The starting design is a 90-residue helical minibinder that rests its third and fourth helices, and the loop between them, against ferrous iron transport protein A from Bacillota. All structures here are modelled, and every effect on binding is computed rather than measured.

Target: MEVLTLRDAKIGESYRVKRISGQGAVKRRIMDMGLTKNAGFTVVKVAPLGDPVQIHLRGYQLSLRKQDAEMVQIEPIDASEIEDN

Starting binder: GASKKELQKEAKKLKKKLEKAIEKGEKDVDELKKEVMRLGRKLEKYAKKKKERRIVRFHMRLIKRYPNDPYYLYIALSFVLSAEPILGLQ

Residues belong to the binder unless marked as the target's. On helix 3, Phe58 and Leu62 cover target Met33, while Arg65 pairs with target Asp32. Loop residues Tyr66, Asp69 and Tyr71 gather around target Arg29. Helix 4 follows a target strand, with Ser78 and Ser82 hydrogen-bonding to its backbone. This design is the first baseline, and any mutant that beats the baseline replaces it.

What is the call on K51R/S78R: keep, cut or indifferent? Cut; predicted binding worsens sharply, and the binder has no reliable placement. In the baseline, Lys51 pairs with target Asp84, and Ser78 fits against target Leu62 while bonding to the backbone of target Ser63. Arginine may be too large for that close approach.

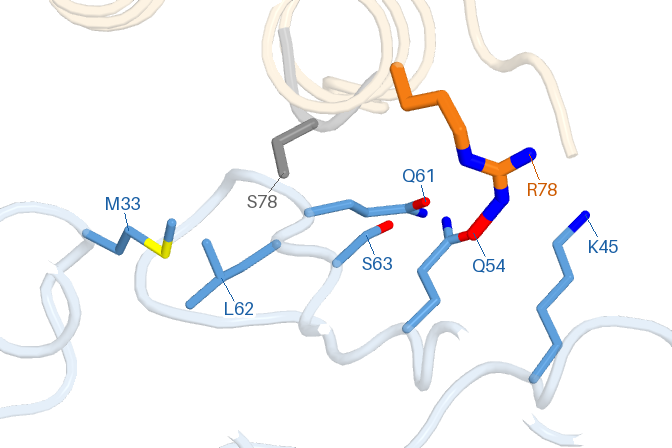
S78R near target Leu62 and Ser63, with the old side chain gray, the new one orange and target residues blue. Throughout, dashed lines are the polar contacts of just the one model drawn; the discussion ignores those that don't recur across predictions.

Does I22N/F58Y give better affinity than the baseline? No, predicted affinity is far poorer, with no dependable pose. Ile22 on helix 1 only grazes target Asp51, whereas Phe58 lies against target Met33 and Tyr60, where an added hydroxyl may be unwelcome.

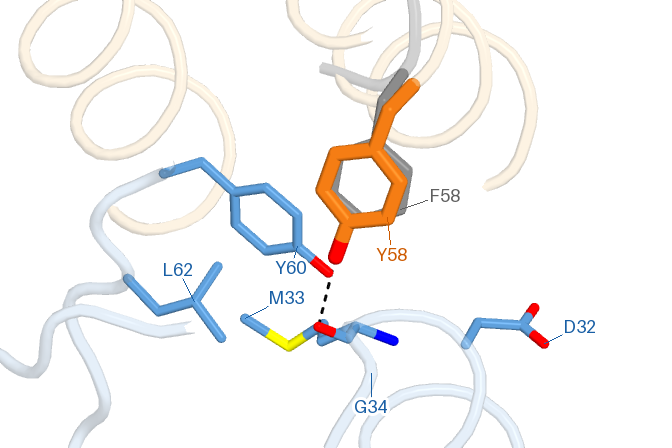
F58Y beside target Asp32, Met33 and Tyr60.

What happens to binding in Y71V/S78N? It is predicted to fall steeply, and the pose becomes uncertain. Valine probably cannot replace Tyr71's contacts with target Arg29, Arg65 and Asp68, and asparagine may crowd the strand that Ser78 approaches.

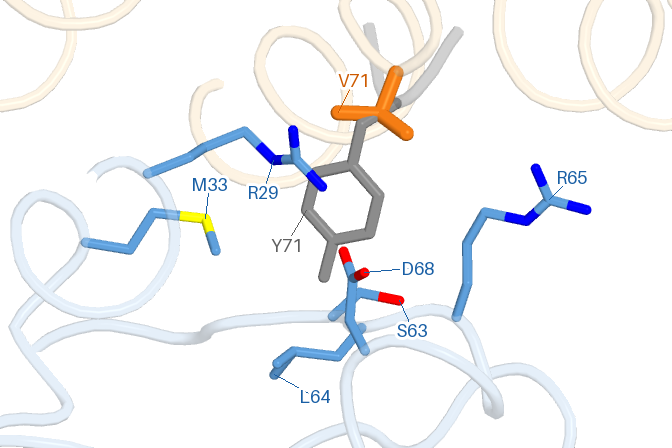
Y71V among target Arg29, Arg65 and Asp68.

How does L62S/Y71F bind compared with the baseline? Far more weakly in the model, which finds no convincing arrangement. Serine would strip away Leu62's nonpolar cover over target Asp32 and Met33, while phenylalanine leaves a ring with no hydroxyl among charged target residues. Either could hurt.

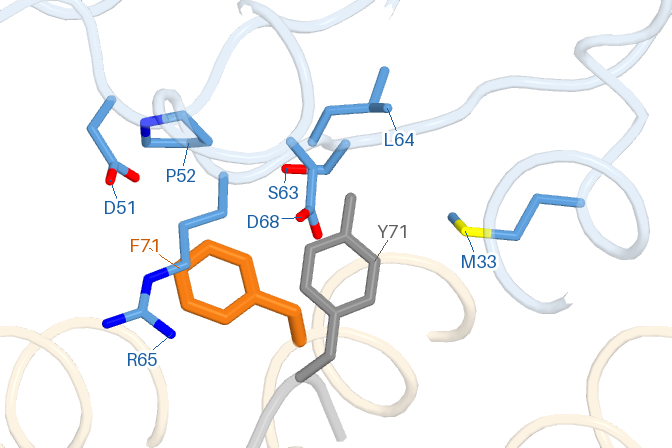
Y71F, laid onto the earlier design's pose, near target Arg65 and Asp68.

If the budget covers only improvements, does K51R/Y71S qualify? It does; predicted binding rises greatly, making this the baseline. Arg51 gives up the salt bridge to target Asp84 and just brushes target Gly59. Ser71 replaces ring packing with hydrogen bonds to target Arg65 and Asp68, suggesting that a small polar group suits this charged patch, though neither edit is tested alone. Elsewhere, His59 settles against target Tyr60, and binder Arg65 nears the similarly charged target Arg28.

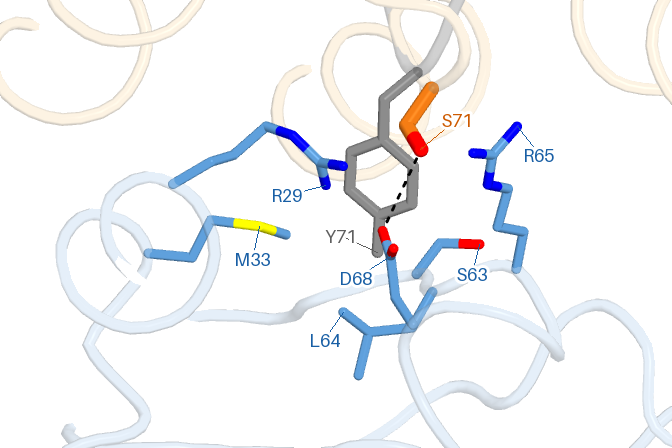
Y71S among target Arg29, Arg65 and Asp68.

Does E31K/H59F make a better or a worse binder? A much worse one by prediction, with no trustworthy pose. Glu31 on helix 2 has no lasting target contact, and His59 leans on target Tyr60, as phenylalanine plausibly could. The contacts do not explain the loss.

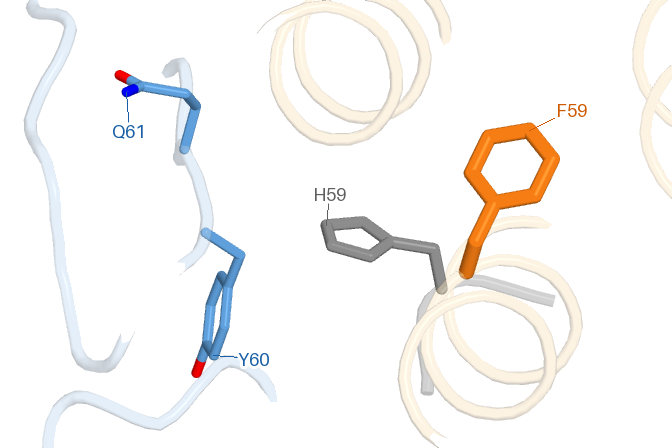
H59F, overlaid on the earlier pose, beside target Tyr60 and Gln61.

Should we keep or cut I55V/L81V? Cut; computed binding is far weaker and the placement unclear. Ile55 skims target Gly59 and Tyr60, and Leu81 rests on target Gln54 and Gln61. The shorter valines may fail to reach these surfaces.

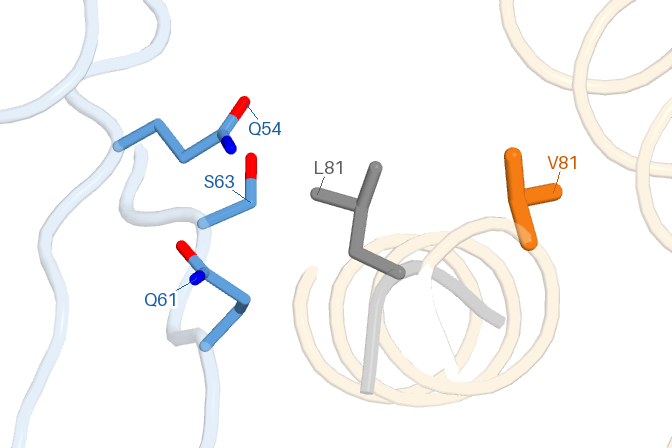
L81V, overlaid on the earlier pose, near target Gln54 and Gln61.

Does H59F/P85Q improve affinity over the baseline? Yes, predicted affinity is far better, and both edits carry forward. Phe59 retains the contact with target Tyr60 and extends to target Leu62. Where Pro85 had no steady partner, Gln85 hydrogen-bonds to target Gln61 and the backbone of target Gly59. Ile55 and Ile75 gain packing on target Tyr60 and Met33 respectively, and Ser71 bonds to target Arg29. Since H59F also accompanies E31K in a large loss, its partner edit evidently matters.

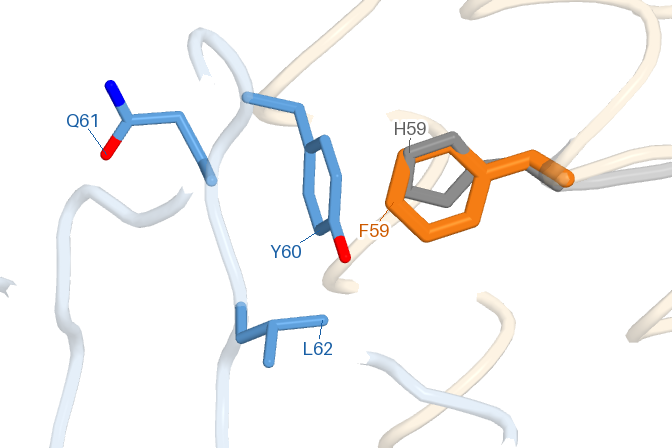
H59F beside target Tyr60, Gln61 and Leu62.

What does Y66R/L77I do to binding? Predicted binding drops sharply. Tyr66 lies against target Arg29 and hydrogen-bonds to target Asp32; Arg66 holds neither, perhaps repelled by the target's nearby arginines. Ile77 scarcely reaches target Ser63, which Leu77 covered. Packing also lapses between Tyr74 and target Asp51, and between Ile75 and target Met33.

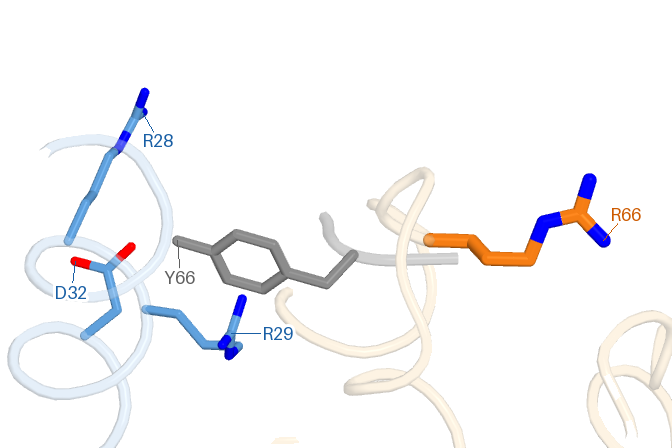
Y66R near target Arg28, Arg29 and Asp32.

How does R51Q/Y74I compare with the baseline? It is expected to bind far more weakly, and no clear pose emerges. Arg51 is peripheral, but Tyr74 hydrogen-bonds to target Asp51 and spreads over target Pro52, Ser63, Leu64 and Arg65. Losing that ring and hydroxyl is the likelier cause.

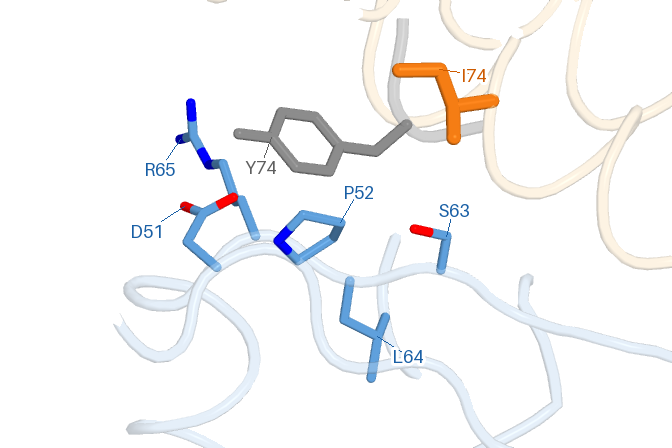
Y74I, overlaid on the earlier pose, near target Asp51, Pro52 and Arg65.

Does L62Y/L81T earn a place among improvements? It doesn't; predicted binding goes down. Tyr62 adds target Arg29 to leucine's contacts, and Pro70 gains target Arg65, but Thr81 loses target Gln54 while keeping Gln61. Phe59, Tyr74 and Gln85 also let go of target Leu62, Ser63 and Gly59 respectively, losses that seem to outweigh the gains.

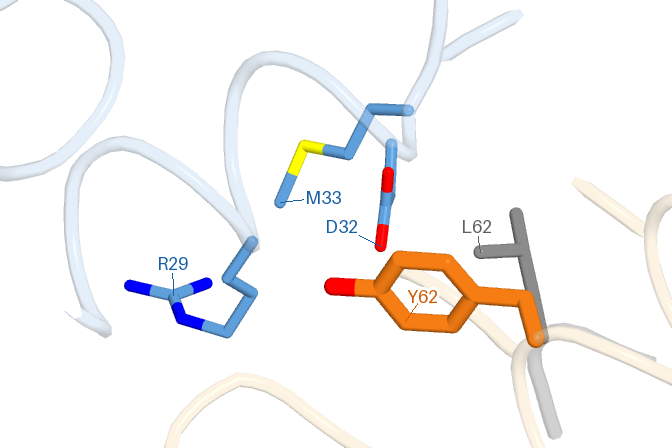
L62Y beside target Arg29, Asp32 and Met33.

Is R65K/E84Q a better or a worse binder? Far worse, according to the model. Lys65 preserves the salt bridge to target Asp32 and no longer sits close to target Arg28, while neither Glu84 nor Gln84 steadily touches the target. These contacts leave the drop unexplained.

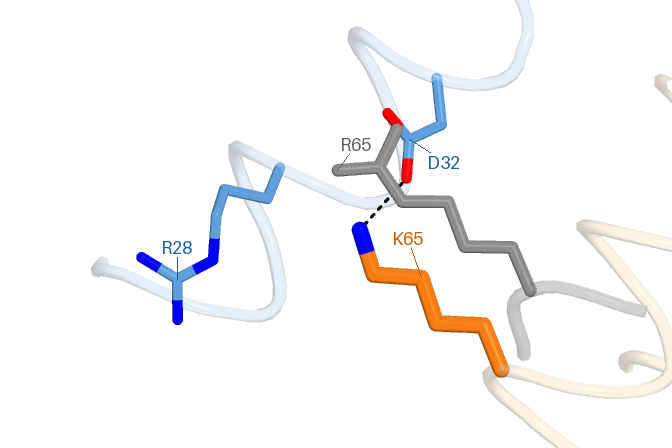
R65K near target Arg28 and Asp32.

Keep, cut or indifferent on R65K/Q85M? Indifferent; predicted binding is about flat, so the baseline stands. Lys65 again pairs with target Asp32, and Met85 trades glutamine's hydrogen bonds for packing against target His56, Tyr60 and Gln61. Both edits may be tolerated, or one may offset the other.

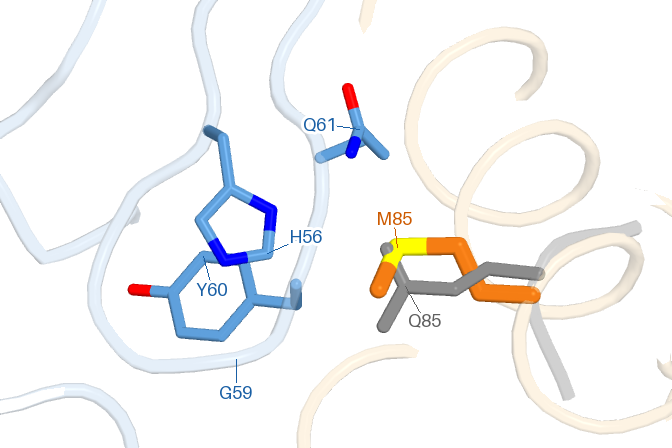
Q85M beside target His56, Tyr60 and Gln61.

Does F58Y/P70A offer better affinity? No, computed affinity is much poorer. Tyr58 keeps the ring's packing and adds hydrogen bonds to the backbone of target Asp32, Met33 and Gly34. Ala70, like proline, only grazes target Arg65. The new bonds may not repay removing water from the hydroxyl, or the loop may miss proline's stiffness.

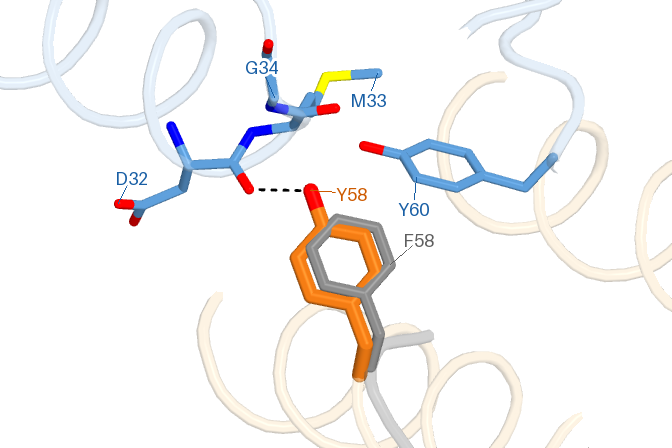
F58Y near target Asp32, Met33, Gly34 and Tyr60.

Where does binding go with F59A/Q85E? Far down, by prediction. Ala59 loses the ring's contacts with target Tyr60 and Leu62, and Ile75 slips off target Met33. Glu85 still bonds to target Gln61 but exchanges target Gly59 for His56, which apparently cannot make up for the missing nonpolar packing.

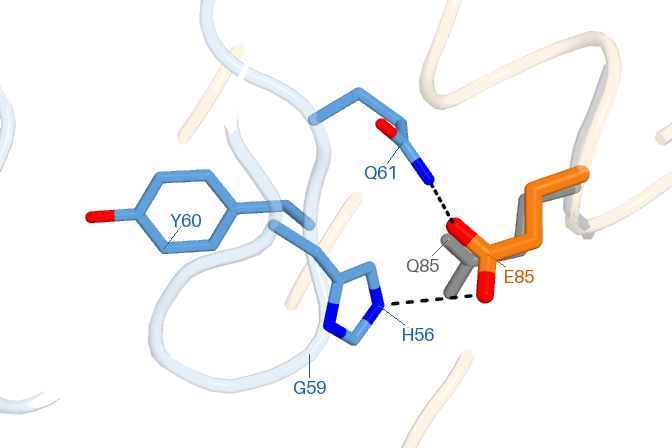
Q85E beside target His56, Gly59 and Gln61.

How tightly does F58R/S71E bind relative to the baseline? Much more weakly in the model, with no settled pose. Arginine would bring charge to Phe58's seat on target Met33 and Tyr60. Glutamate might pair with target Arg29, Ser71's partner, but could also repel target Asp68.

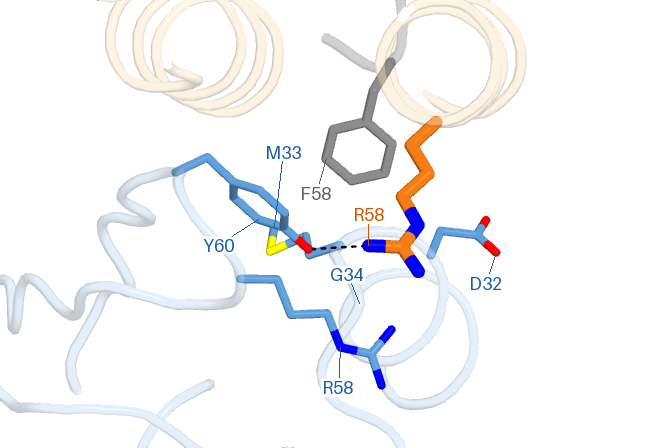
F58R near target Met33, Arg58 and Tyr60.

With room only for improvements, does R51E/L62Y make the grade? It doesn't; predicted binding plunges, and the placement is unreliable. Glu51 reverses a charge that sits near target Asp84, inviting repulsion, and tyrosine may be too bulky for Leu62's place on target Asp32 and Met33.

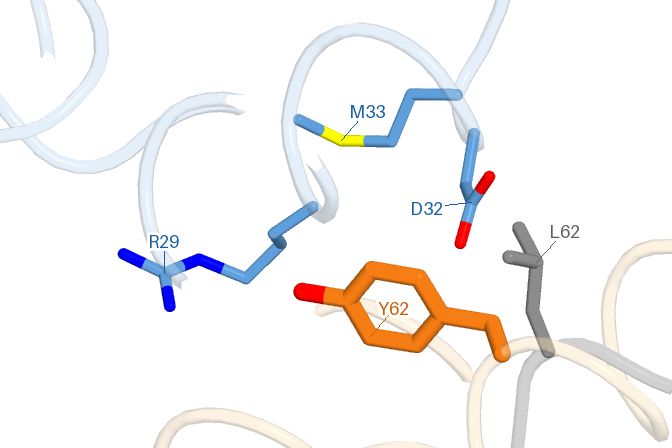
L62Y near target Arg29, Asp32 and Met33.

Does S78H/L81Y leave the binder better or worse? Much worse by prediction, without a credible pose. Both edits put rings on the face of helix 4 that meets target Gln61 through Ser63, probably pushing it too far away to hydrogen-bond to the backbone.

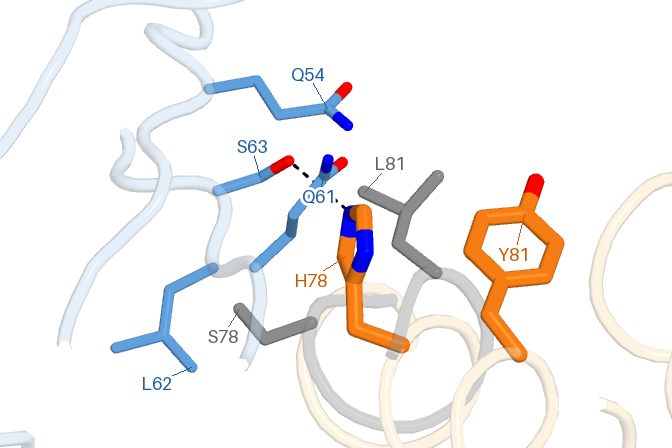
S78H/L81Y beside target Gln54, Gln61, Leu62 and Ser63.

What is the verdict on F58H/Y66P? Cut; predicted binding worsens greatly. His58 bonds to the backbone of target Asp32 but abandons the packing on target Met33 and Tyr60, while Pro66 loses tyrosine's hold on target Arg29 and Asp32. New contacts from Arg51 to the backbone of target Arg58, and from Ile75 to target Arg29, appear not to compensate.

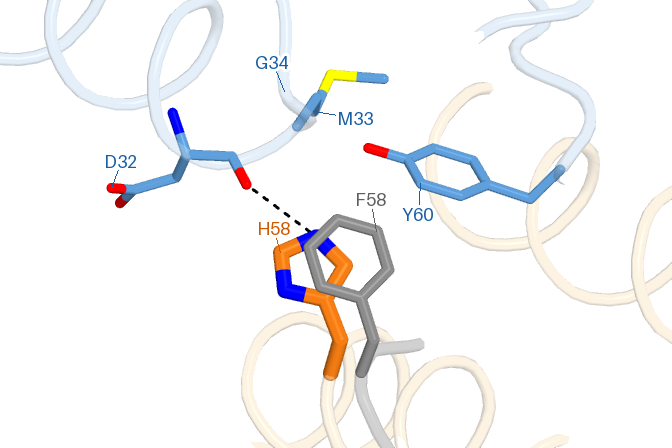
F58H near target Asp32, Met33 and Tyr60.

The best design carries K51R/H59F/Y71S/P85Q. It is predicted to bind far better than the starting design, with a confidently modelled interface.

Final binder: GASKKELQKEAKKLKKKLEKAIEKGEKDVDELKKEVMRLGRKLEKYAKKKRERRIVRFFMRLIKRYPNDPSYLYIALSFVLSAEQILGLQ

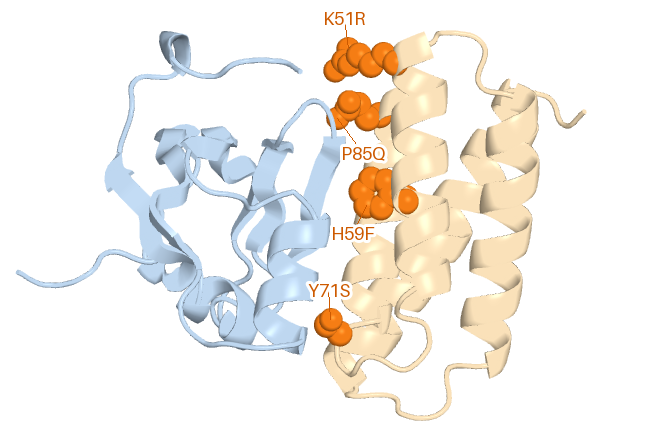
The final complex, with the target pale blue, the binder pale orange and the side chains changed from the start as orange spheres.

The predictions favor a nonpolar patch of Ile55, Phe58, Phe59, Leu62 and Ile75 over target Met33, Tyr60 and Leu62. Beside it they favor polar partners for target Arg29 and Asp32: a positive side chain at 65, tyrosine at 66, aspartate at 69 and a small serine at 71. Along helix 4, they favor Tyr74's broad ring, leucines at 77 and 81, serines at 78 and 82 that reach the target backbone, and glutamine or perhaps methionine at 85.

They disfavor more polar residues at 58, larger ones at 78, replacing the leucines at 62 and 81, and removing the aromatic rings at 59, 66 or 74. Because every mutant pairs two edits, these preferences for single positions remain inferences.